# Designing an antibody Fv against a HicB-like antitoxin

The target is a bacterial protein containing a HicB-like antitoxin domain.

Target sequence: MKQKVLNYTAVFQKEPDGGYTVFVPMLPGCVSYGEDLEEAKKMINEAIELYIESLSEHKEEIPTEENIFYSQININPSKLNTSYA

Starting VH and VL, each numbered sequentially: VH: EVQLLESGGGLVQPGGSLRLSCAASGFTISSYDMSWVRQAPGKGLEWVSSIYVLINSTYYADSVKGRFTISRDNSKNTLYLQMNSLRAEDTAVYYCARNPNNSGFTSYYLSVWGQGTTVTVSS VL: QAVLTQPASLSASPGASASLTCTLRSGIILGHHFIYWYQQKPGSPPQYLLRYLHDKLKQQGSGVPSRFSGSKDASANAGILLISGLQSEDEADYYCMILHGGYHVFGGGTKLTVL

Predicted starting complex, target first:
């Protein structure tokens, strides 16, 4: 039997003072930091591996992205009807 | 205001069961990760269980796994902890707590706490 | 198994600094974890203080004075809560916490006495 490959979306945020914060939405608390994108990607990869090893050790179900979809939604501000009391 | 109010604590014999309730107000519980944390008399904090909304999953401390069940009733805006096969070691104040985030970001601190409800397991 | 160890008690004088340590058992490297800190006073639930992962990735809790700060000692595999300019109201129990594999892991707590 072939083993499944686990895939996770990582979100990278550029920090004002330099470097990148990176987190994995499907793995609560899985975060890392790197001084550049390459380091941040390396660090989050290691953090994900440790996270999955911990879930397996505790015999927990490993979350997947099969029911998760990310998309951008474009809003035209000039068409907004802003009213309030 | 955002508030959590626990109830359902009491005195129970070993092997017994209790269901704790945490009534939430000022926010919708279906949008927030929530936890139960307990504190035995004179002891430190011990995490019991969490419900993670985005992944639709529940996790339990090894000490309670198989005996306790976290759940929620969104129509009553209430979190529950069903505690079965209770032991003397389960004696504690049980706190309900809420994370600030709704979507699995980097904020997993427990920002809102209830006042706690006391569970005593004794013969 | 992730285990956080804190000294049971610590005493310091008003105006001095207290350095509270939170050590993660060897075999799990703390470098990938936020360390979360909580303060608890008698008869009250805990209150969130701050979190620290890196000098460029940290957050002070709302209303928490800047004399509270977090750091890590990588060689000791430990988180550190520094409280400078100690005041009598800082006398409390302090807990560290990490999220490891979805599990909240608390330290045993440190009782800080301000004499």
């Amino acid at each position: 039997m072939k083993q499944k490959v686990l895939n996770y979306t990582a979100v990278f945020q550029k920090e004002p003072d330099g470097g990148y914060t990176v987190f994995v939405p499907m793995l609560p608390g899985c975060v890392s930091y790197g001084e550049d994108l390459e380091e941040a990607k390396k660090m989050i990869n290691e953090a994900i591996e440790l996270y999955i090893e911990s879930l397996s050790e505790h015999k927990e179900e490993i979350p997947t992205e099969e029911n998760i979809f990310y998309s951008q939604i474009n809003i035209n501000p000039s068409k907004l009807n802003t009213s309030y009391a | 205001e955002v508030q959590l109010l626990e109830s359902g604590g009491g005195l129970v014999q070993p092997g017994g069961s209790l269901r704790l309730s945490c009534a939430a107000s000022g926010f919708t519980i279906s949008s927030y990760d929530m936890s139960w944390v307990r504190q035995a008399p004179g002891k430190g904090l011990e995490w019991v269980s969490s419900i993670y909304v985005l992944i639709n999953s529940t996790y339990y401390a090894d000490s309670v796994k198989g005996r306790f069940t976290i759940s929620r009733d969104n129509s009553k805006n209430t979190l529950y902890l069903q505690m079965n096969s209770l032991r003397a070691e389960d004696t504690a104040v049980y706190y309900c707590a809420r994370n600030p985030n709704n979507s699995g970001f980097t904020s997993y601190y427990l920002s809102v706490w209830g006042q706690g409800t006391t569970v005593t397991v004794s013969s | 198994q992730a285990v956080l160890t804190q000294p049971a008690s610590l005493s310091a004088s008003p105006g001095a600094s207290a350095s509270l340590t939170c050590t993660l058992r060897s075999g799990i490297i703390l470098g990938h974890h936020f360390i979360y800190w909580y303060q608890q006073k008698p008869g009250s639930p805990p209150q969130y203080l701050l979190r620290y992962l890196h000098d460029k990735l940290k957050q002070q809790g709302s209303g928490v004075p800047s004399r509270f700060s977090g750091s890590k000692d990588a060689s000791a595999n430990a988180g550190i809560l520094l409280i400078s300019g100690l005041q009598s109201e800082d006398e409390a129990d302090y807990y560290c916490m990490i999220l490891h594999g979805g599990y909240h892991v608390f330290g045993g707590g440190t009782k800080l006495t301000v004499l």

All structures and effects on binding are a prediction model's plausible guesses, not measurements.

## VH I55R and VL L57Y/G101D

Predicted affinity is lower than for the starting design. VH I55 originally rests against target M26 and P28, VL L57 meets target T21 and Y33, and VL G101 grazes a target helix. The variant cannot be placed reliably, so contacts cannot explain the loss.

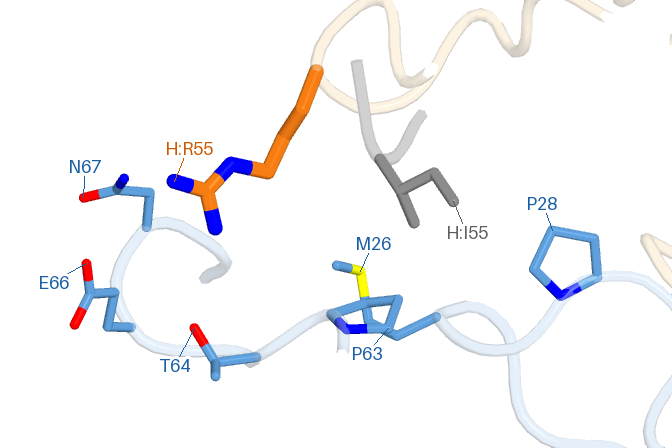
VH I55R overlaid on the earlier pose near target M26 and P28, with the old side chain gray, the new one orange and target residues blue. The close-ups each come from a single predicted structure, whose polar contacts are dashed; a bond that most other predictions lack is treated as absent in the text.

## VL K56A/G102L

This pair is predicted to weaken binding. VL A56 still touches target Y33 but loses lysine's salt bridge to target E35 and hydrogen bond to the D17 backbone. VL L102 trades glycine's backbone hydrogen bond to target Y51 for contact with P28, Y51 and L55. Either mutation could be responsible.

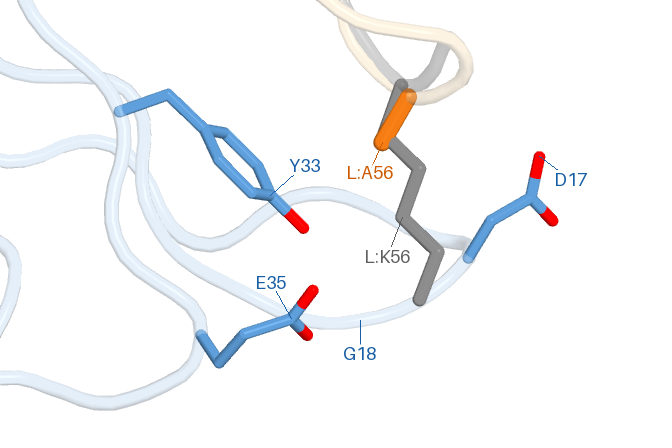
VL K56A beside target D17, Y33 and E35.

## VL G101A/Y103H

The variant is predicted to bind more tightly and becomes the best design so far. VL A101 settles against target S54 and L55, which glycine only grazes, so its methyl group may fill a small gap. VL H103 keeps tyrosine's contact with target H58 and hydrogen bond to E60. Their separate contributions are unknown.

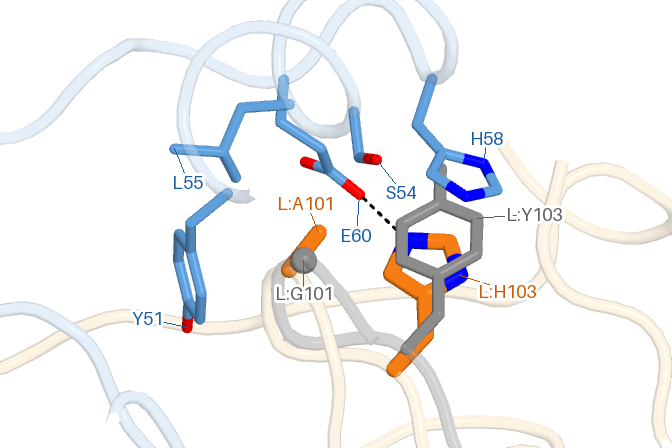
VL G101A/Y103H with target S54, L55, H58 and E60.

## VH Y52V and VL L99Y

Predicted affinity is much lower. VH V52 still touches target P28, and VL Y99 still meets target P28 and G29, so these contacts do not explain the drop. Elsewhere, VL H32 loses its hydrogen bond to target S32, perhaps because the altered side-chain sizes shift the fit.

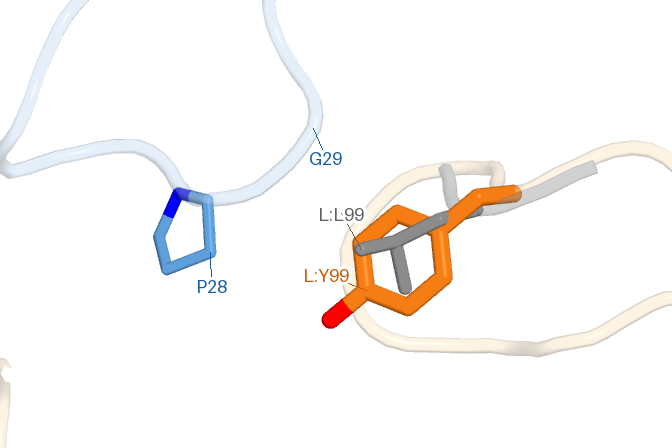
VL L99Y next to target P28 and G29.

## VH S57L/G104D and VL F34Y

These mutations are predicted to strengthen binding, and all are carried forward. VH L57 reaches target E61 and P63, where serine makes no lasting contact. VH D104 only brushes target F23, and VL Y34 keeps phenylalanine's contact with target V31. Leucine against the nonpolar proline ring is a plausible, though unisolated, source of the gain.

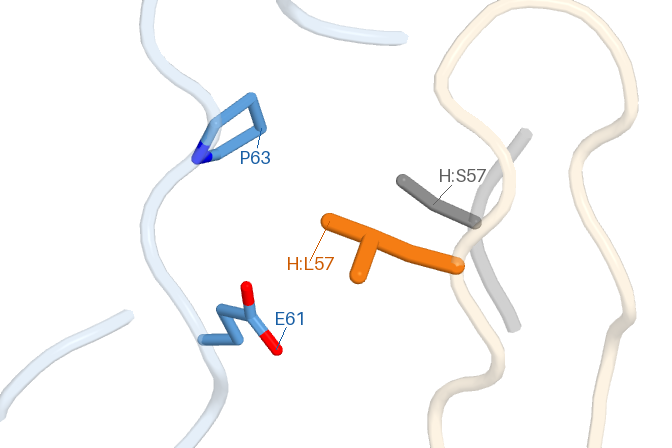
VH S57L with target E61 and P63.

## VH Y52H/T106Y

This variant is predicted to bind far more weakly. VH H52 stays against target P28, while VH Y106 extends beyond target F23 to Q13, T21 and V31. However, VH I55 loses target P28 and P63. The larger ring may displace the binder, or VH Y52 may be hard to replace, since both variants changing it fare much worse.

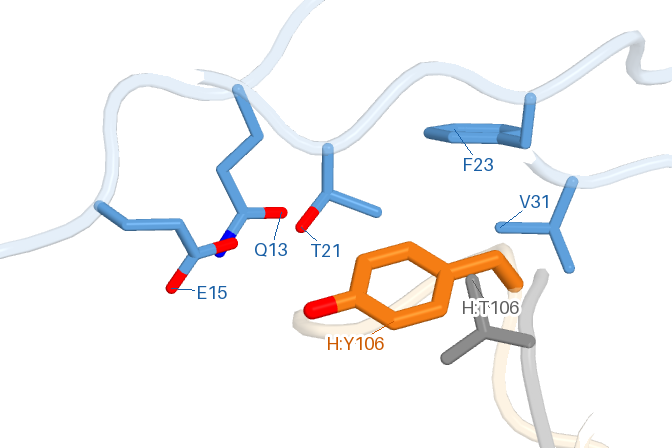
VH T106Y among target Q13, T21, F23 and V31.

## VL A101G/H103Y

Reverting these positions leaves predicted affinity about the same, so VL A101 and H103 stay. Glycine retreats from target S54 and L55, while tyrosine preserves the hydrogen bond to target E60. VH K65 regains a hydrogen bond to the target H58 backbone. The pair's earlier advantage apparently depends on the surrounding sequence.

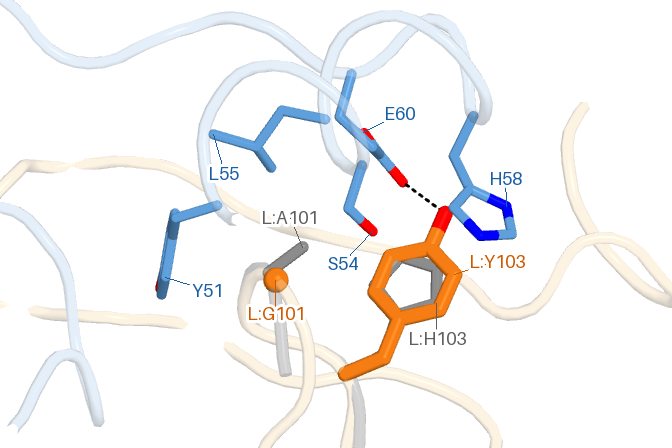
VL A101G/H103Y near target S54, L55, H58 and E60.

## VH Y59K and VL L53K

Binding is predicted to weaken. VH K59 forms a salt bridge with target E60 but gives up tyrosine's contact with target L55 and hydrogen bond to the E61 backbone. VL K53 replaces nonpolar contact with target V31 by a hydrogen bond to its backbone. The new polar interactions may not repay the lost packing.

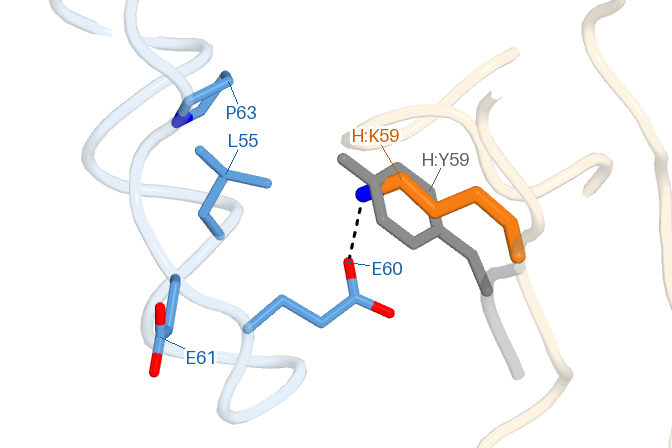
VH Y59K beside target L55, E60 and E61.

## VH P100D and VL G102L

Predicted affinity is lower. Neither proline nor aspartate at VH 100 steadily touches the target. VL L102 keeps the backbone hydrogen bond to target Y51 and adds contact with P28, Y51, L55 and P63. In both G102L variants, VH Y59 loses target L55, suggesting that leucine competes for that space.

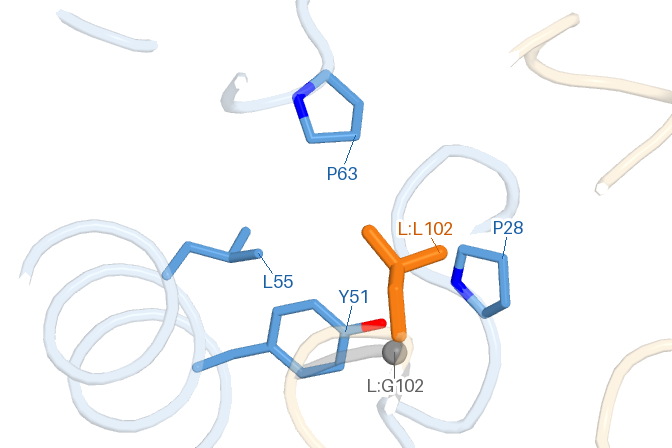
VL G102L among target P28, Y51, L55 and P63.

## VH Y59F and VL A101L

The pair is predicted to weaken binding greatly. VL L101 adds target Y51 to alanine's contacts, but VH F59 loses tyrosine's hold on target L55, E60 and E61. Phenylalanine lacks the hydroxyl that presumably anchors the ring to the target backbone, though crowding by leucine could also contribute.

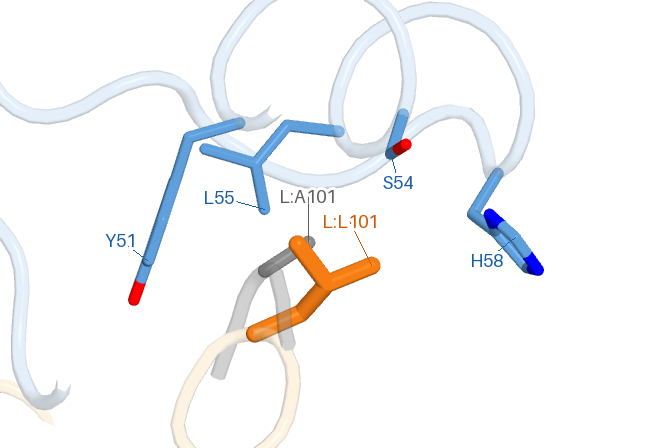
VL A101L against target Y51, S54 and L55.

## VH L57K and VL Y34N/H104Y

Predicted affinity is essentially unchanged, and the best design so far stands. VH K57 exchanges contact with target P63 for a salt bridge to E61. VL N34 largely withdraws from target V31, and VL 104 makes no stable contact either way. Gains and losses may cancel.

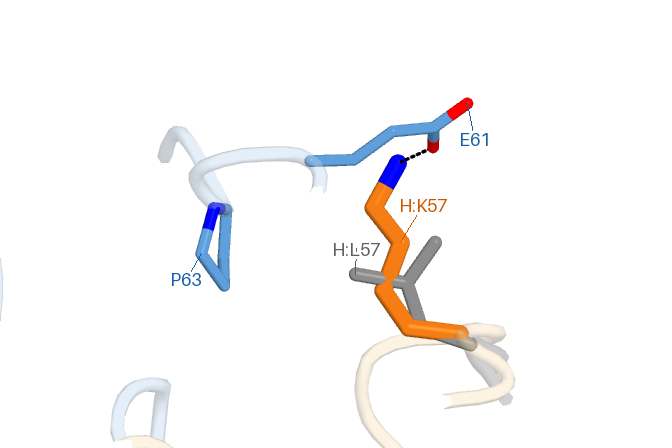
VH L57K with target E61 and P63.

## VH F105P and VL L57N

This variant is predicted to bind more tightly, and both mutations are kept. VH P105 retains target F23 but loses P25. VL N57 hydrogen-bonds to target E15 and T21, replacing leucine's packing against E15, T21 and Y33. An amide plausibly suits these polar partners, while proline may stiffen CDR-H3.

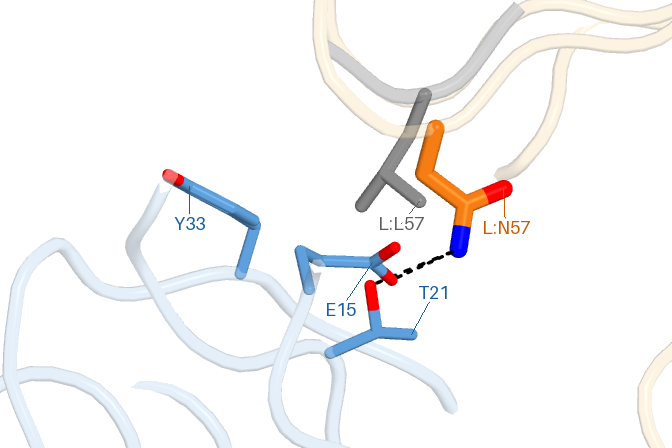
VL L57N beside target E15, T21 and Y33.

## VH Y108F and VL N57L/H103Y

Predicted affinity is lower than for the best design so far. VH F108 retains target P28 and G29, and VL Y103 keeps the hydrogen bond to target E60. VL L57 regains target Y33 but forfeits the hydrogen bonds to E15 and T21, a likely contributor to the decline.

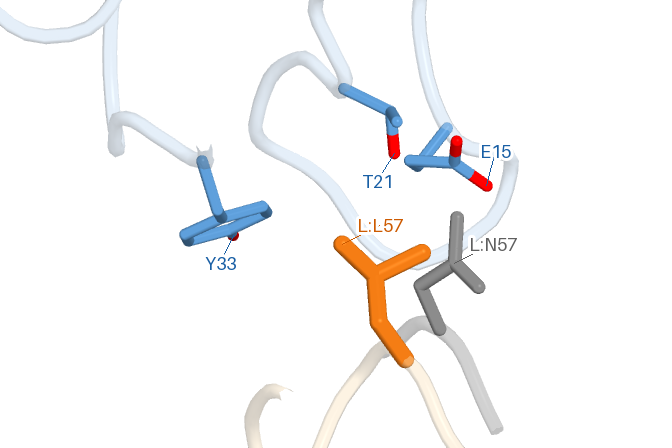
VL N57L with target E15, T21 and Y33.

## VL H32F/L53F/N57L

Together these are predicted to weaken binding. VL F32 loses histidine's hydrogen bonds to target S32 and E46, and VL L57 loses those to target E15 and T21. VL F53 spreads from target V31 onto S32 and Y33. Added nonpolar contact seems a poor substitute for hydrogen bonding here.

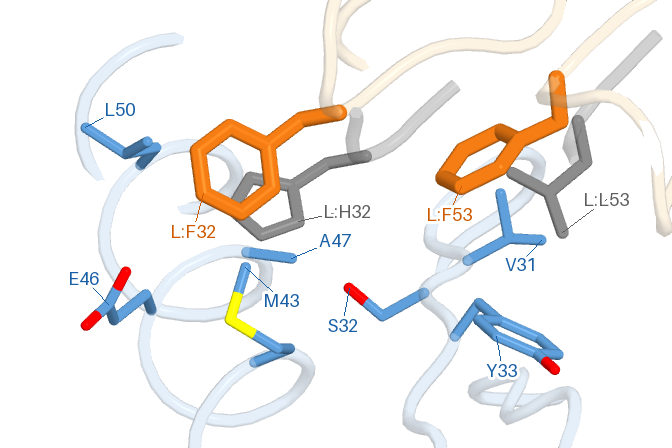
VL H32F/L53F near target V31, S32, Y33, E46 and L50.

## VH I55W and VL A101W

The variant is predicted to bind about as tightly and is not adopted. VL W101 extends beyond target S54 and L55 to Y51, H58 and E60. VH W55 leaves target P28 and P63, reaches I68 and hydrogen-bonds to the P25 backbone. VH Y59 loses its hydrogen bond to target E61, possibly offsetting these gains. Bulk at VL 101 is therefore not always costly.

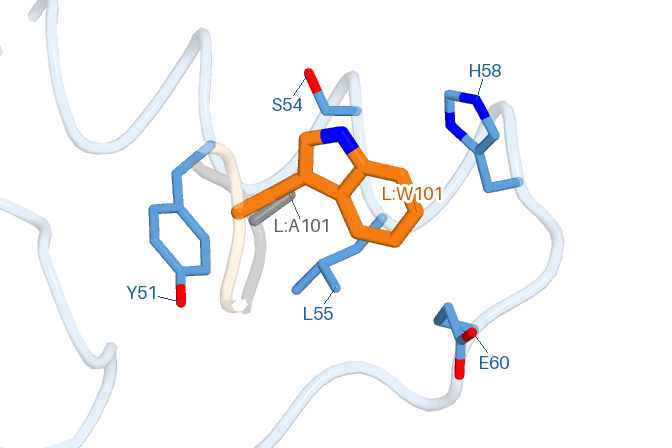
VL A101W along target Y51, S54, L55, H58 and E60.

## The resulting design

The overall best carries VH S57L/G104D/F105P and VL F34Y/L57N/G101A/Y103H. Its predicted affinity is much higher than at the start, and its interface is confidently modelled.

Final sequences: VH: EVQLLESGGGLVQPGGSLRLSCAASGFTISSYDMSWVRQAPGKGLEWVSSIYVLINLTYYADSVKGRFTISRDNSKNTLYLQMNSLRAEDTAVYYCARNPNNSDPTSYYLSVWGQGTTVTVSS VL: QAVLTQPASLSASPGASASLTCTLRSGIILGHHYIYWYQQKPGSPPQYLLRYLHDKNKQQGSGVPSRFSGSKDASANAGILLISGLQSEDEADYYCMILHAGHHVFGGGTKLTVL

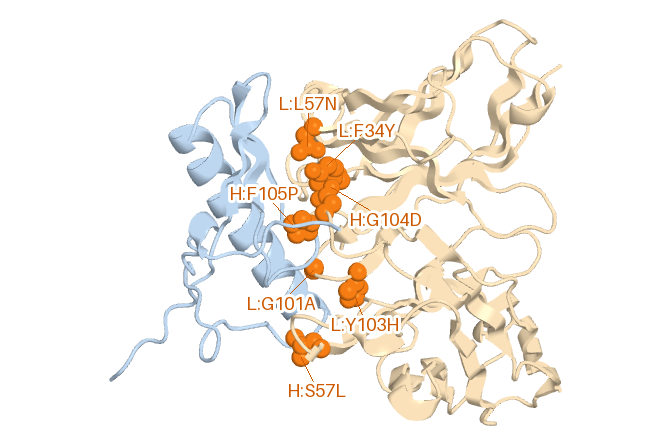
The final complex, with the target pale blue, the binder pale orange and mutated side chains as orange spheres.

## What the predictions favor

Because mutations come in groups, individual preferences are inferences. In VH, the predictions favor aromatic Y52 and Y108 against target P28, nonpolar I55 and L57 around target P63, and Y59 bonding to the target E61 backbone. Compact VH P105 and T106 suffice at target F23.

In VL, they favor polar side chains with matching partners: H32 for target S32 and E46, K56 for target E35, N57 for target E15 and T21, and histidine or tyrosine at 103 for target E60. VL L53 and L99 supply nonpolar contact, and glycine suits VL 102.

They disfavor replacing VH Y52 or Y59, enlarging VH 106 or VL 99 or 102, and trading VL's hydrogen bonds for hydrophobic bulk. Touching more of the target does not by itself raise predicted affinity.